Target, a bacterial acylphosphatase: MAVKRAHLWIEGRVQGVFYRAWTRQMATGLGLKGWVKNLPDGRVEAVFEGPEEKVQEAIKHCWQGPPAARVTDIDIQWEEPEGDYKGFEIRYY

Starting nanobody, numbered sequentially along the chain: QLQLVESGGGLVQAGGSMRLSCAASRNIDDYLVGWHRQAPGKQRELVAKIIFSVEMYADSVKGRFTISRDNTKNTVYLQMNSLKVEDTAVYYCAATDMLTRDRYWGQGTQVTVSS

In silico complex, binder last:
């Protein structure tokens, strides 16, 4: 099963709606590694690394988000896996 | 190519109900599907969307409209109750491929609510 890395920039009403905590829970439940953080411009940035099928599932869930979120677009870039993540974290920097 | 065909529109009196259907040309289980509307002279606005089993609604229709889907028929529905004159618009079905971001629109169906 191929390991993939997806890098997402998530637009919409995605900050102040528990998006990051929701993302960590969702990604952890899928066995994915990486991180999620708020950007100063109002977007959410996330990286998912793991089995391709699980990464694709995470992307689909990100379009939904938590109940208070309103996702309008997601920019997706596929990248080479780094293999150095130990879990899924919320980043503040 | 994904094709979407809306049906079920027409004329209804205020306070009435109407059900719109959006038939897809193929399986849409993995699509974000939604209903938008455009009143004359206004921009197209989201009315409701459904992703997996989770429904979301515009505030203006919450409690009055219900989105649902029948995956065995590749069809998404919009049940509209307690209709108001301001609900008059062309209603469009849209589907978004969540991985590619490709978006597909139907041709629209007119809903006219008379007082």
């Amino acid at each position: 099963m191929a390991v993939k890395r997806a890098h997402l920039w998530i637009e919409g009403r995605v900050q102040g709606v528990f998006y990051r905590a929701w993302t960590r829970q969702m990604a952890t439940g899928l066995g994915l590694k990486g991180w999620v953080k708020n950007l100063p411009d109002g977007r959410v940035e996330a990286v998912f690394e793991g089995p391709e099928e699980k990464v694709q599932e995470a992307i689909k869930h990100c379009w939904q988000g938590p109940p208070a979120a309103r996702v309008t677009d997601i920019d997706i870039q596929w990248e080479e896996p780094e293999g150095d993540y130990k879990g899924f974290e919320i980043r503040y920097y | 190519q994904l094709q979407l065909v809306e049906s079920g529109g027409g004329l209804v009196q205020a306070g009435g109900s109407m059900r719109l259907s959006c038939a897809a040309s193929r399986n849409i289980d993995d699509y974000l599907v939604g209903w938008h509307r455009q009143a004359p002279g206004k921009q197209r606005e989201l009315v409701a969307k459904i992703i997996f089993s989770v429904e979301m609604y515009a505030d203006s229709v919450k409690g009055r409209f219900t989105i649902s889907r029948d995956n065995t028929k590749n069809t998404v529905y919009l049940q509209m109750n307690s209709l108001k004159v301001e609900d008059t618009a062309v209603y469009y079905c849209a589907a978004t491929d969540m991985l590619t971001r490709d978006r597909y629109w139907g041709q629209g169906t007119q809903v006219t609510v008379s007082s």

All structures and binding outcomes here are computed predictions, not measurements.

## F52G and Y57L

The binder's F52, in CDR2, lies against target K60, while Y57 in the same loop has no lasting contact. What do F52G and Y57L do together?

Result: Predicted binding is about the same, and the starting design is kept. Neither new residue holds a target contact, which suggests that the F52 ring contributes little here.

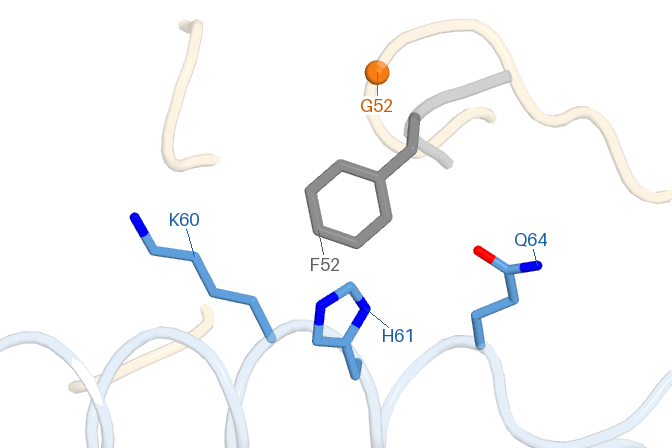
F52G near target K60, H61 and Q64, with the old side chain gray, the new residue orange and target residues blue. These views use one predicted model apiece and draw its polar contacts as dashes; the description keeps to bonds found in a majority of the models.

## D30T

In CDR1, D30 forms a salt bridge with target K60. How does D30T fare?

Result: The mutation is predicted to weaken binding and is dropped. The variant has no reliable pose, but neutral threonine cannot form a salt bridge, a likely reason for the loss.

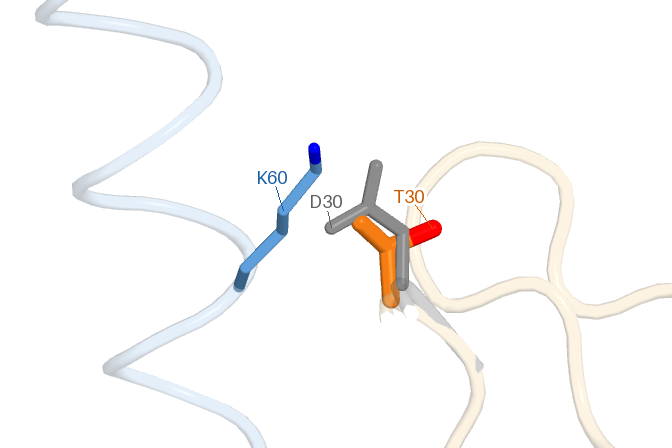
D30T overlaid on the earlier pose beside target K60.

## M98Q and L99P

In CDR3, M98 touches target K60 and W63, with a backbone hydrogen bond to W63. Its neighbour L99 rests against target Q56, I59 and K60. What follows from M98Q with L99P?

Result: The pair is predicted to impair binding and is not kept. No dependable pose emerges. Glutamine adds polarity and proline constrains the backbone, so either could disturb the fit against the target helix.

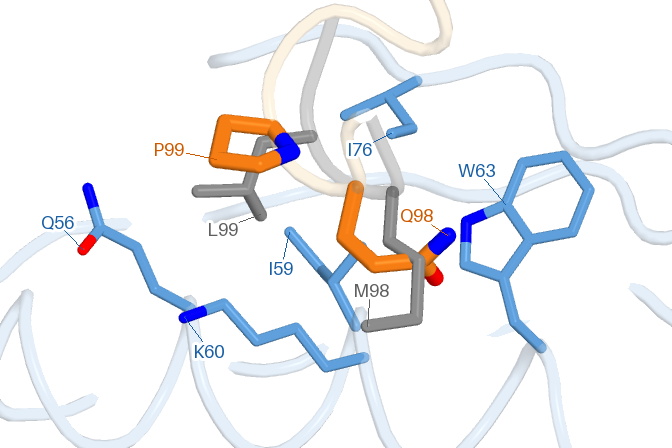
M98Q and L99P overlaid on the earlier pose near target Q56, I59, K60 and W63.

## V54N

V54 in CDR2 contacts target Q64. What happens with V54N?

Result: This variant is predicted to bind more tightly and becomes the best design so far. N54 lies against target R70, and other contacts shift. Binder I51 reaches target T72, binder E55 gains a backbone hydrogen bond to R70, and binder F52 moves from target K60 to W63. In CDR3, M98 loses target K60 and R101 loses its salt bridge to target D75. The gain may come from CDR2 settling against the target's R70 loop and the adjoining strand.

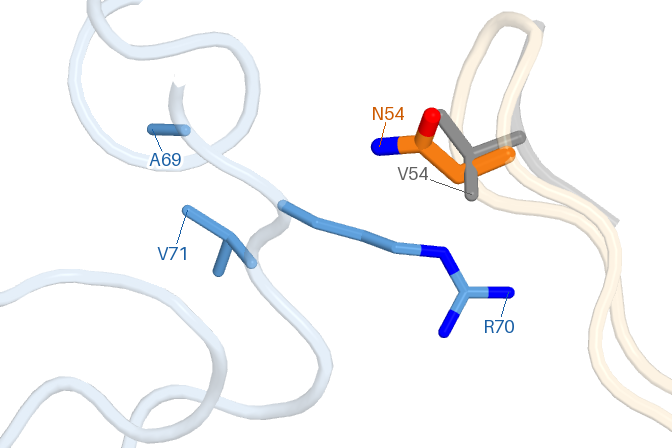
V54N near target A69, R70 and V71, with the old binder overlaid on the new pose.

## F52K and E55T

Binder F52 now touches target W63 and Q64, and E55 has its backbone bond to target R70. How do F52K and E55T compare?

Result: Together they are predicted to strengthen binding, and both carry forward. K52 keeps both contacts, while T55 has no stable one in this model. Binder S53 gains hydrogen bonds to target Q64, and R101 loses contact with target I76. The new bonds may explain the gain, though neither mutation can be credited alone.

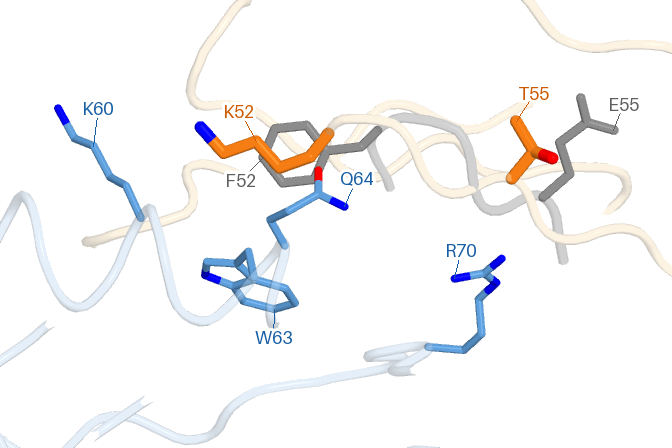
F52K and E55T with target K60, W63, Q64 and R70.

## S53E and M98L

S53 in CDR2 hydrogen-bonds to target Q64, and M98 in CDR3 sits against target W63. What is the effect of S53E with M98L?

Result: The variant is predicted to bind more weakly and is set aside. L98 preserves methionine's contacts, and binder N54 gains a bond to the W63 backbone. E53 still touches Q64 but retains only the backbone hydrogen bond, so losing serine's hydroxyl may be the cost.

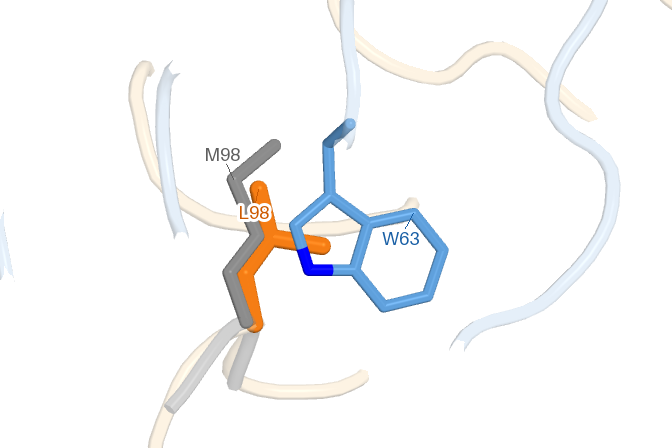
M98L beside target W63.

## L32V and V33M

In CDR1, L32 touches target W63, while V33 makes no persistent contact. What do L32V and V33M change?

Result: They are predicted to improve binding and join the best design so far. V32 still meets W63 and M33 has no regular target partner, so the contacts do not explain the gain.

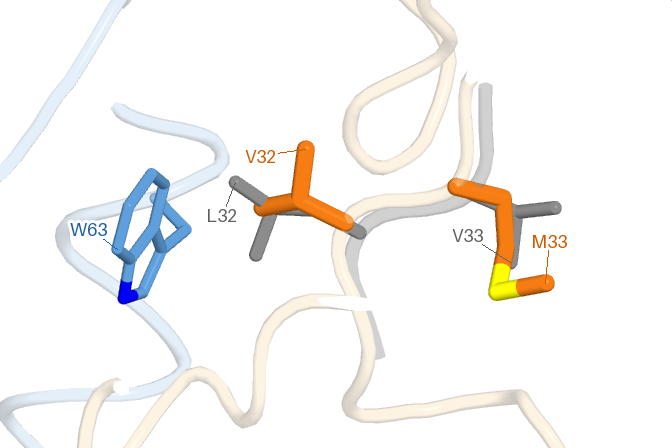
L32V and V33M near target W63.

## D30E

Binder D30 still pairs with target K60. How does D30E, with the same charge and one more carbon, perform?

Result: D30E is predicted to impair binding, so aspartate stays. E30 keeps the salt bridge, leaving no lost contact to blame. The longer, more flexible side chain may fit less comfortably.

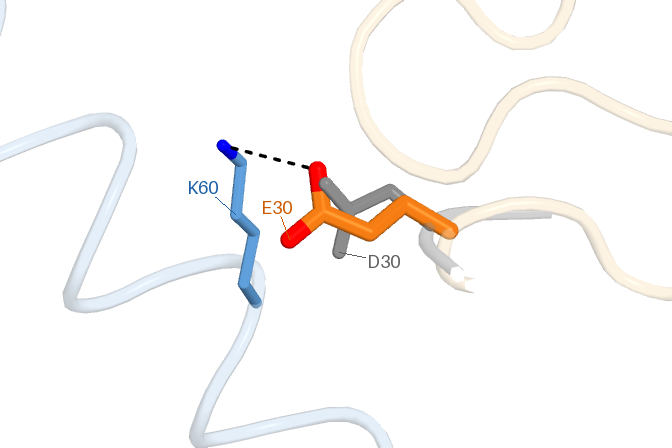
D30E beside target K60.

## D30P and N54Y

Binder D30 bridges to target K60, while N54 only grazes target Q64, A69, R70 and V71. What comes of D30P with N54Y?

Result: This variant is predicted to bind far more weakly and is dropped. Y54 hydrogen-bonds to the backbone of target W63 and V71 and touches Q64 and R70. However, P30 loses K60, and binder I51 and K52 lose target T72 and W63, respectively. The missing salt bridge probably matters, and bulky tyrosine may also displace CDR2.

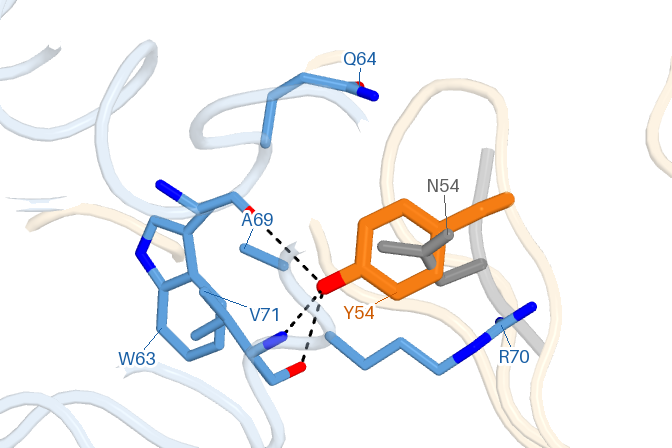
N54Y among target W63, Q64, A69, R70 and V71.

## V32A and R101Y

Binder V32 contacts target W63. R101 in CDR3 engages a target strand, forming a salt bridge with D73, bonding to the I74 backbone and touching D75. What happens with V32A and R101Y?

Result: The pair is predicted to weaken binding greatly and is not kept. The binder cannot be placed reliably. Alanine offers W63 less surface and tyrosine removes a positive charge, so both may contribute.

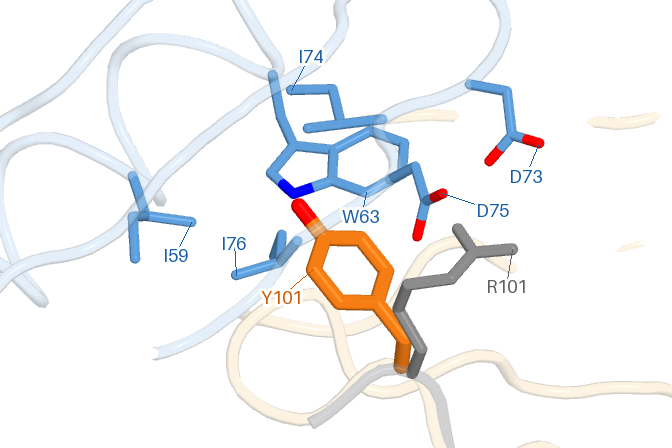
R101Y overlaid on the earlier pose near target W63, D73, I74 and D75.

## I51L and L99F

I51 in CDR2 touches target W63 and T72, and L99 in CDR3 covers target Q56, I59 and K60. How do I51L and L99F, both hydrophobic swaps, fare?

Result: They are predicted to impair binding severely, and neither is retained. F99 keeps leucine's contacts and adds a backbone bond to target W78, while binder M98 regains K60. But L51 loses T72, binder K52 leaves target W63 and Q64, and binder D30 lies less closely against K60. Shape seems to matter at one or both positions.

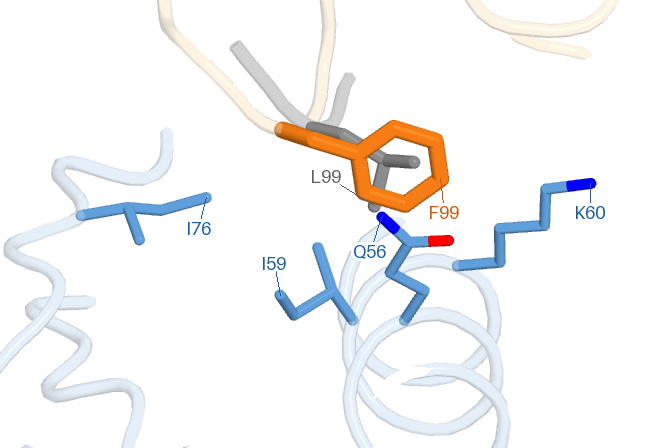
L99F against target Q56, I59, K60 and I76.

## R101Y

Binder R101 lies along target D73, I74 and D75. What does R101Y do alone?

Result: By itself it is predicted to weaken binding sharply, so arginine remains. Y101 hydrogen-bonds to D73 and the backbone of I74 and D75, but the salt bridge is gone. Beside two aspartates, neutral hydrogen bonds apparently cannot replace a positive charge.

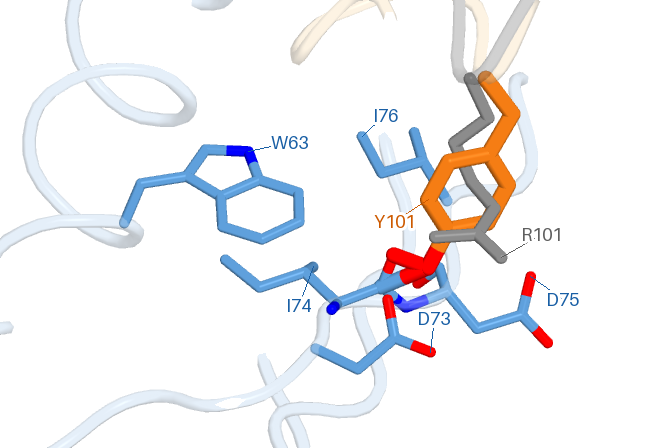
R101Y beside target D73, I74, D75 and I76.

## I51V and L99K

Binder I51 meets target W63 and T72, and L99 leans on the target helix around I59. What follows from I51V with L99K?

Result: The variant is predicted to bind much more weakly and is discarded. Its pose is uncertain. Valine may leave a gap, while lysine would bring a positive charge close to target K60 and hydrophobic I59.

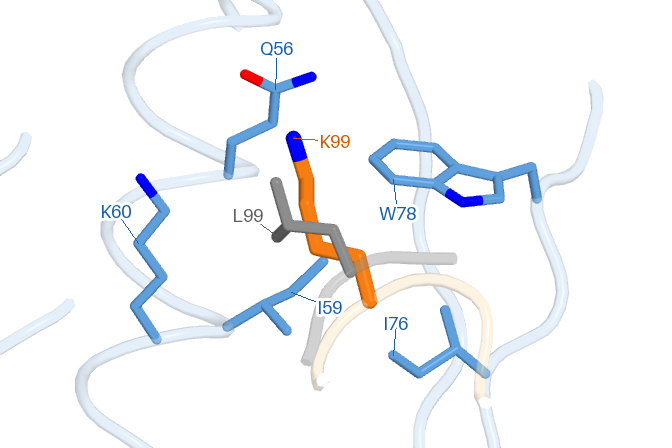
L99K overlaid on the earlier pose near target Q56, I59, K60 and W78.

## S53T

Binder S53 bonds to target Q64 through backbone and side chain. What difference does S53T make?

Result: Predicted binding is essentially unchanged, and serine stays. T53 makes the same bonds, suggesting that either small hydroxyl residue serves.

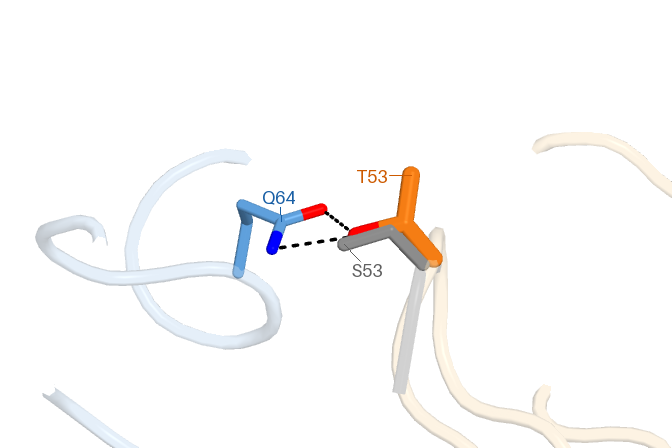
S53T beside target Q64.

## I51H

Binder I51 presents a nonpolar surface to target W63 and T72. How does I51H compare?

Result: Histidine is predicted to impair binding heavily and is not adopted. H51 touches target W63 and V71 and bonds to their backbone, but loses T72, while binder K52 loses W63. The new polar bonds seem a poor trade for isoleucine's fit.

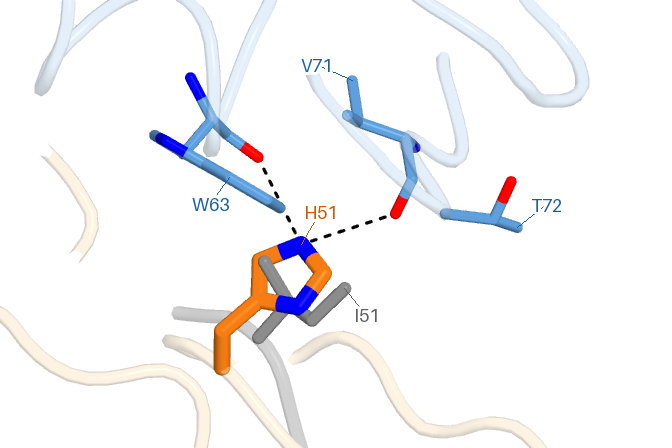
I51H with target W63, V71 and T72.

## S53N and R101Y

Binder S53 bonds to target Q64, and R101 pairs with target D73. What happens when S53N accompanies R101Y?

Result: This combination is predicted to bind far more weakly and is dropped. N53 keeps a hydrogen bond to Q64 but loses the backbone one. Y101 touches and hydrogen-bonds to D73 only. Since R101Y alone does comparable harm, the effect of S53N is unclear.

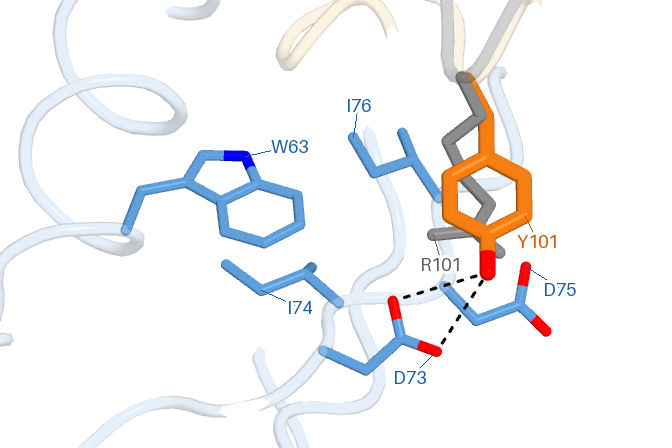
R101Y near target W63, D73, I74 and D75.

## L99H and R101Y

In CDR3, L99 contacts target Q56, I59 and K60, while R101 holds the strand at target D73. What do L99H and R101Y do together?

Result: They are predicted to weaken binding greatly, and neither carries forward. No trustworthy pose is found. Losing arginine could suffice, so histidine's share is unknown.

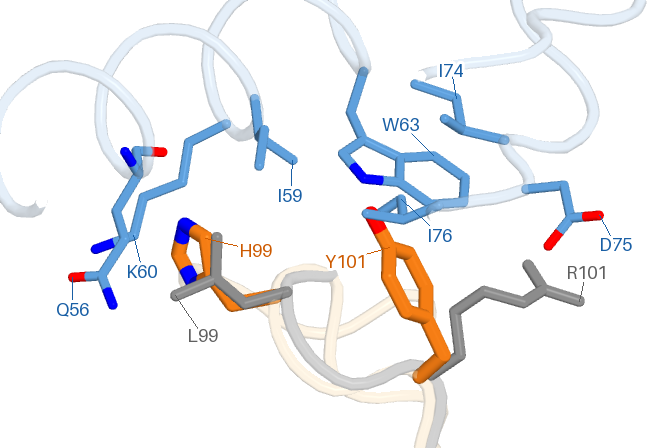
L99H and R101Y overlaid on the earlier pose near target Q56, I59, K60, I74 and D75.

## K52D and T55P

In the best design so far, K52 touches target W63 and Q64, and T55 now makes a backbone hydrogen bond to target R70. How do K52D and T55P fare?

Result: The pair is predicted to impair binding severely and is rejected. D52 only brushes Q64, P55 scarcely reaches R70, and binder S53 loses both bonds to Q64. Aspartate's short, charged side chain or proline's rigid backbone, which cannot donate a hydrogen bond, may unseat CDR2.

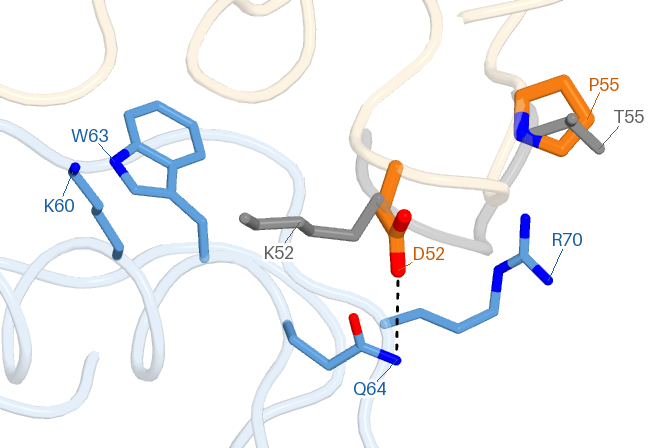
K52D and T55P with target K60, W63, Q64 and R70.

## The overall best design

The top-ranked design carries L32V, V33M, F52K, V54N and E55T: QLQLVESGGGLVQAGGSMRLSCAASRNIDDYVMGWHRQAPGKQRELVAKIIKSNTMYADSVKGRFTISRDNTKNTVYLQMNSLKVEDTAVYYCAATDMLTRDRYWGQGTQVTVSS

It is predicted to bind far more tightly than the start, and its interface is modelled with confidence.

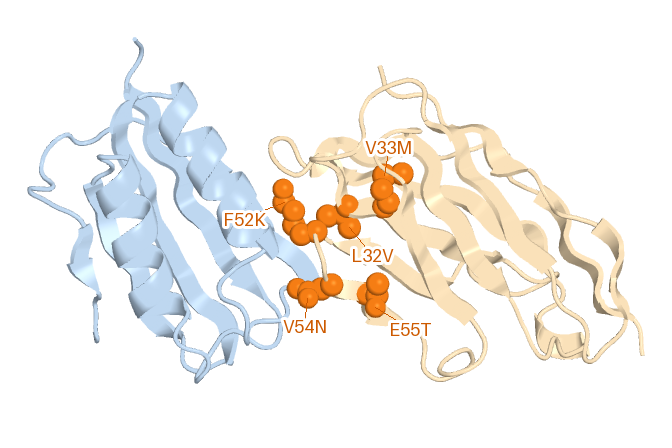
The final complex, with the target pale blue, the binder pale orange and side chains that differ from the start as orange spheres.

## What this target wants

The predictions favor a nonpolar centre flanked by complementary charges. Binder V32, I51, K52 and M98 gather around target W63, and L99 covers the helix at target Q56, I59 and K60. Binder position 30 favors aspartate opposite target K60, even over glutamate, and position 101 favors arginine beside target D73 and D75.

In CDR2, the favored pattern is isoleucine at 51, serine or threonine at 53 to bond with target Q64, and asparagine at 54, with K52 and T55 supported as a pair.

The predictions argue against removing the charge at 30 or 101 and against histidine at 51. Paired mutations also caution against replacing L99 or placing proline in the contact loops. Extra hydrogen bonds are no assurance of tighter predicted binding when they cost a salt bridge or a close nonpolar fit.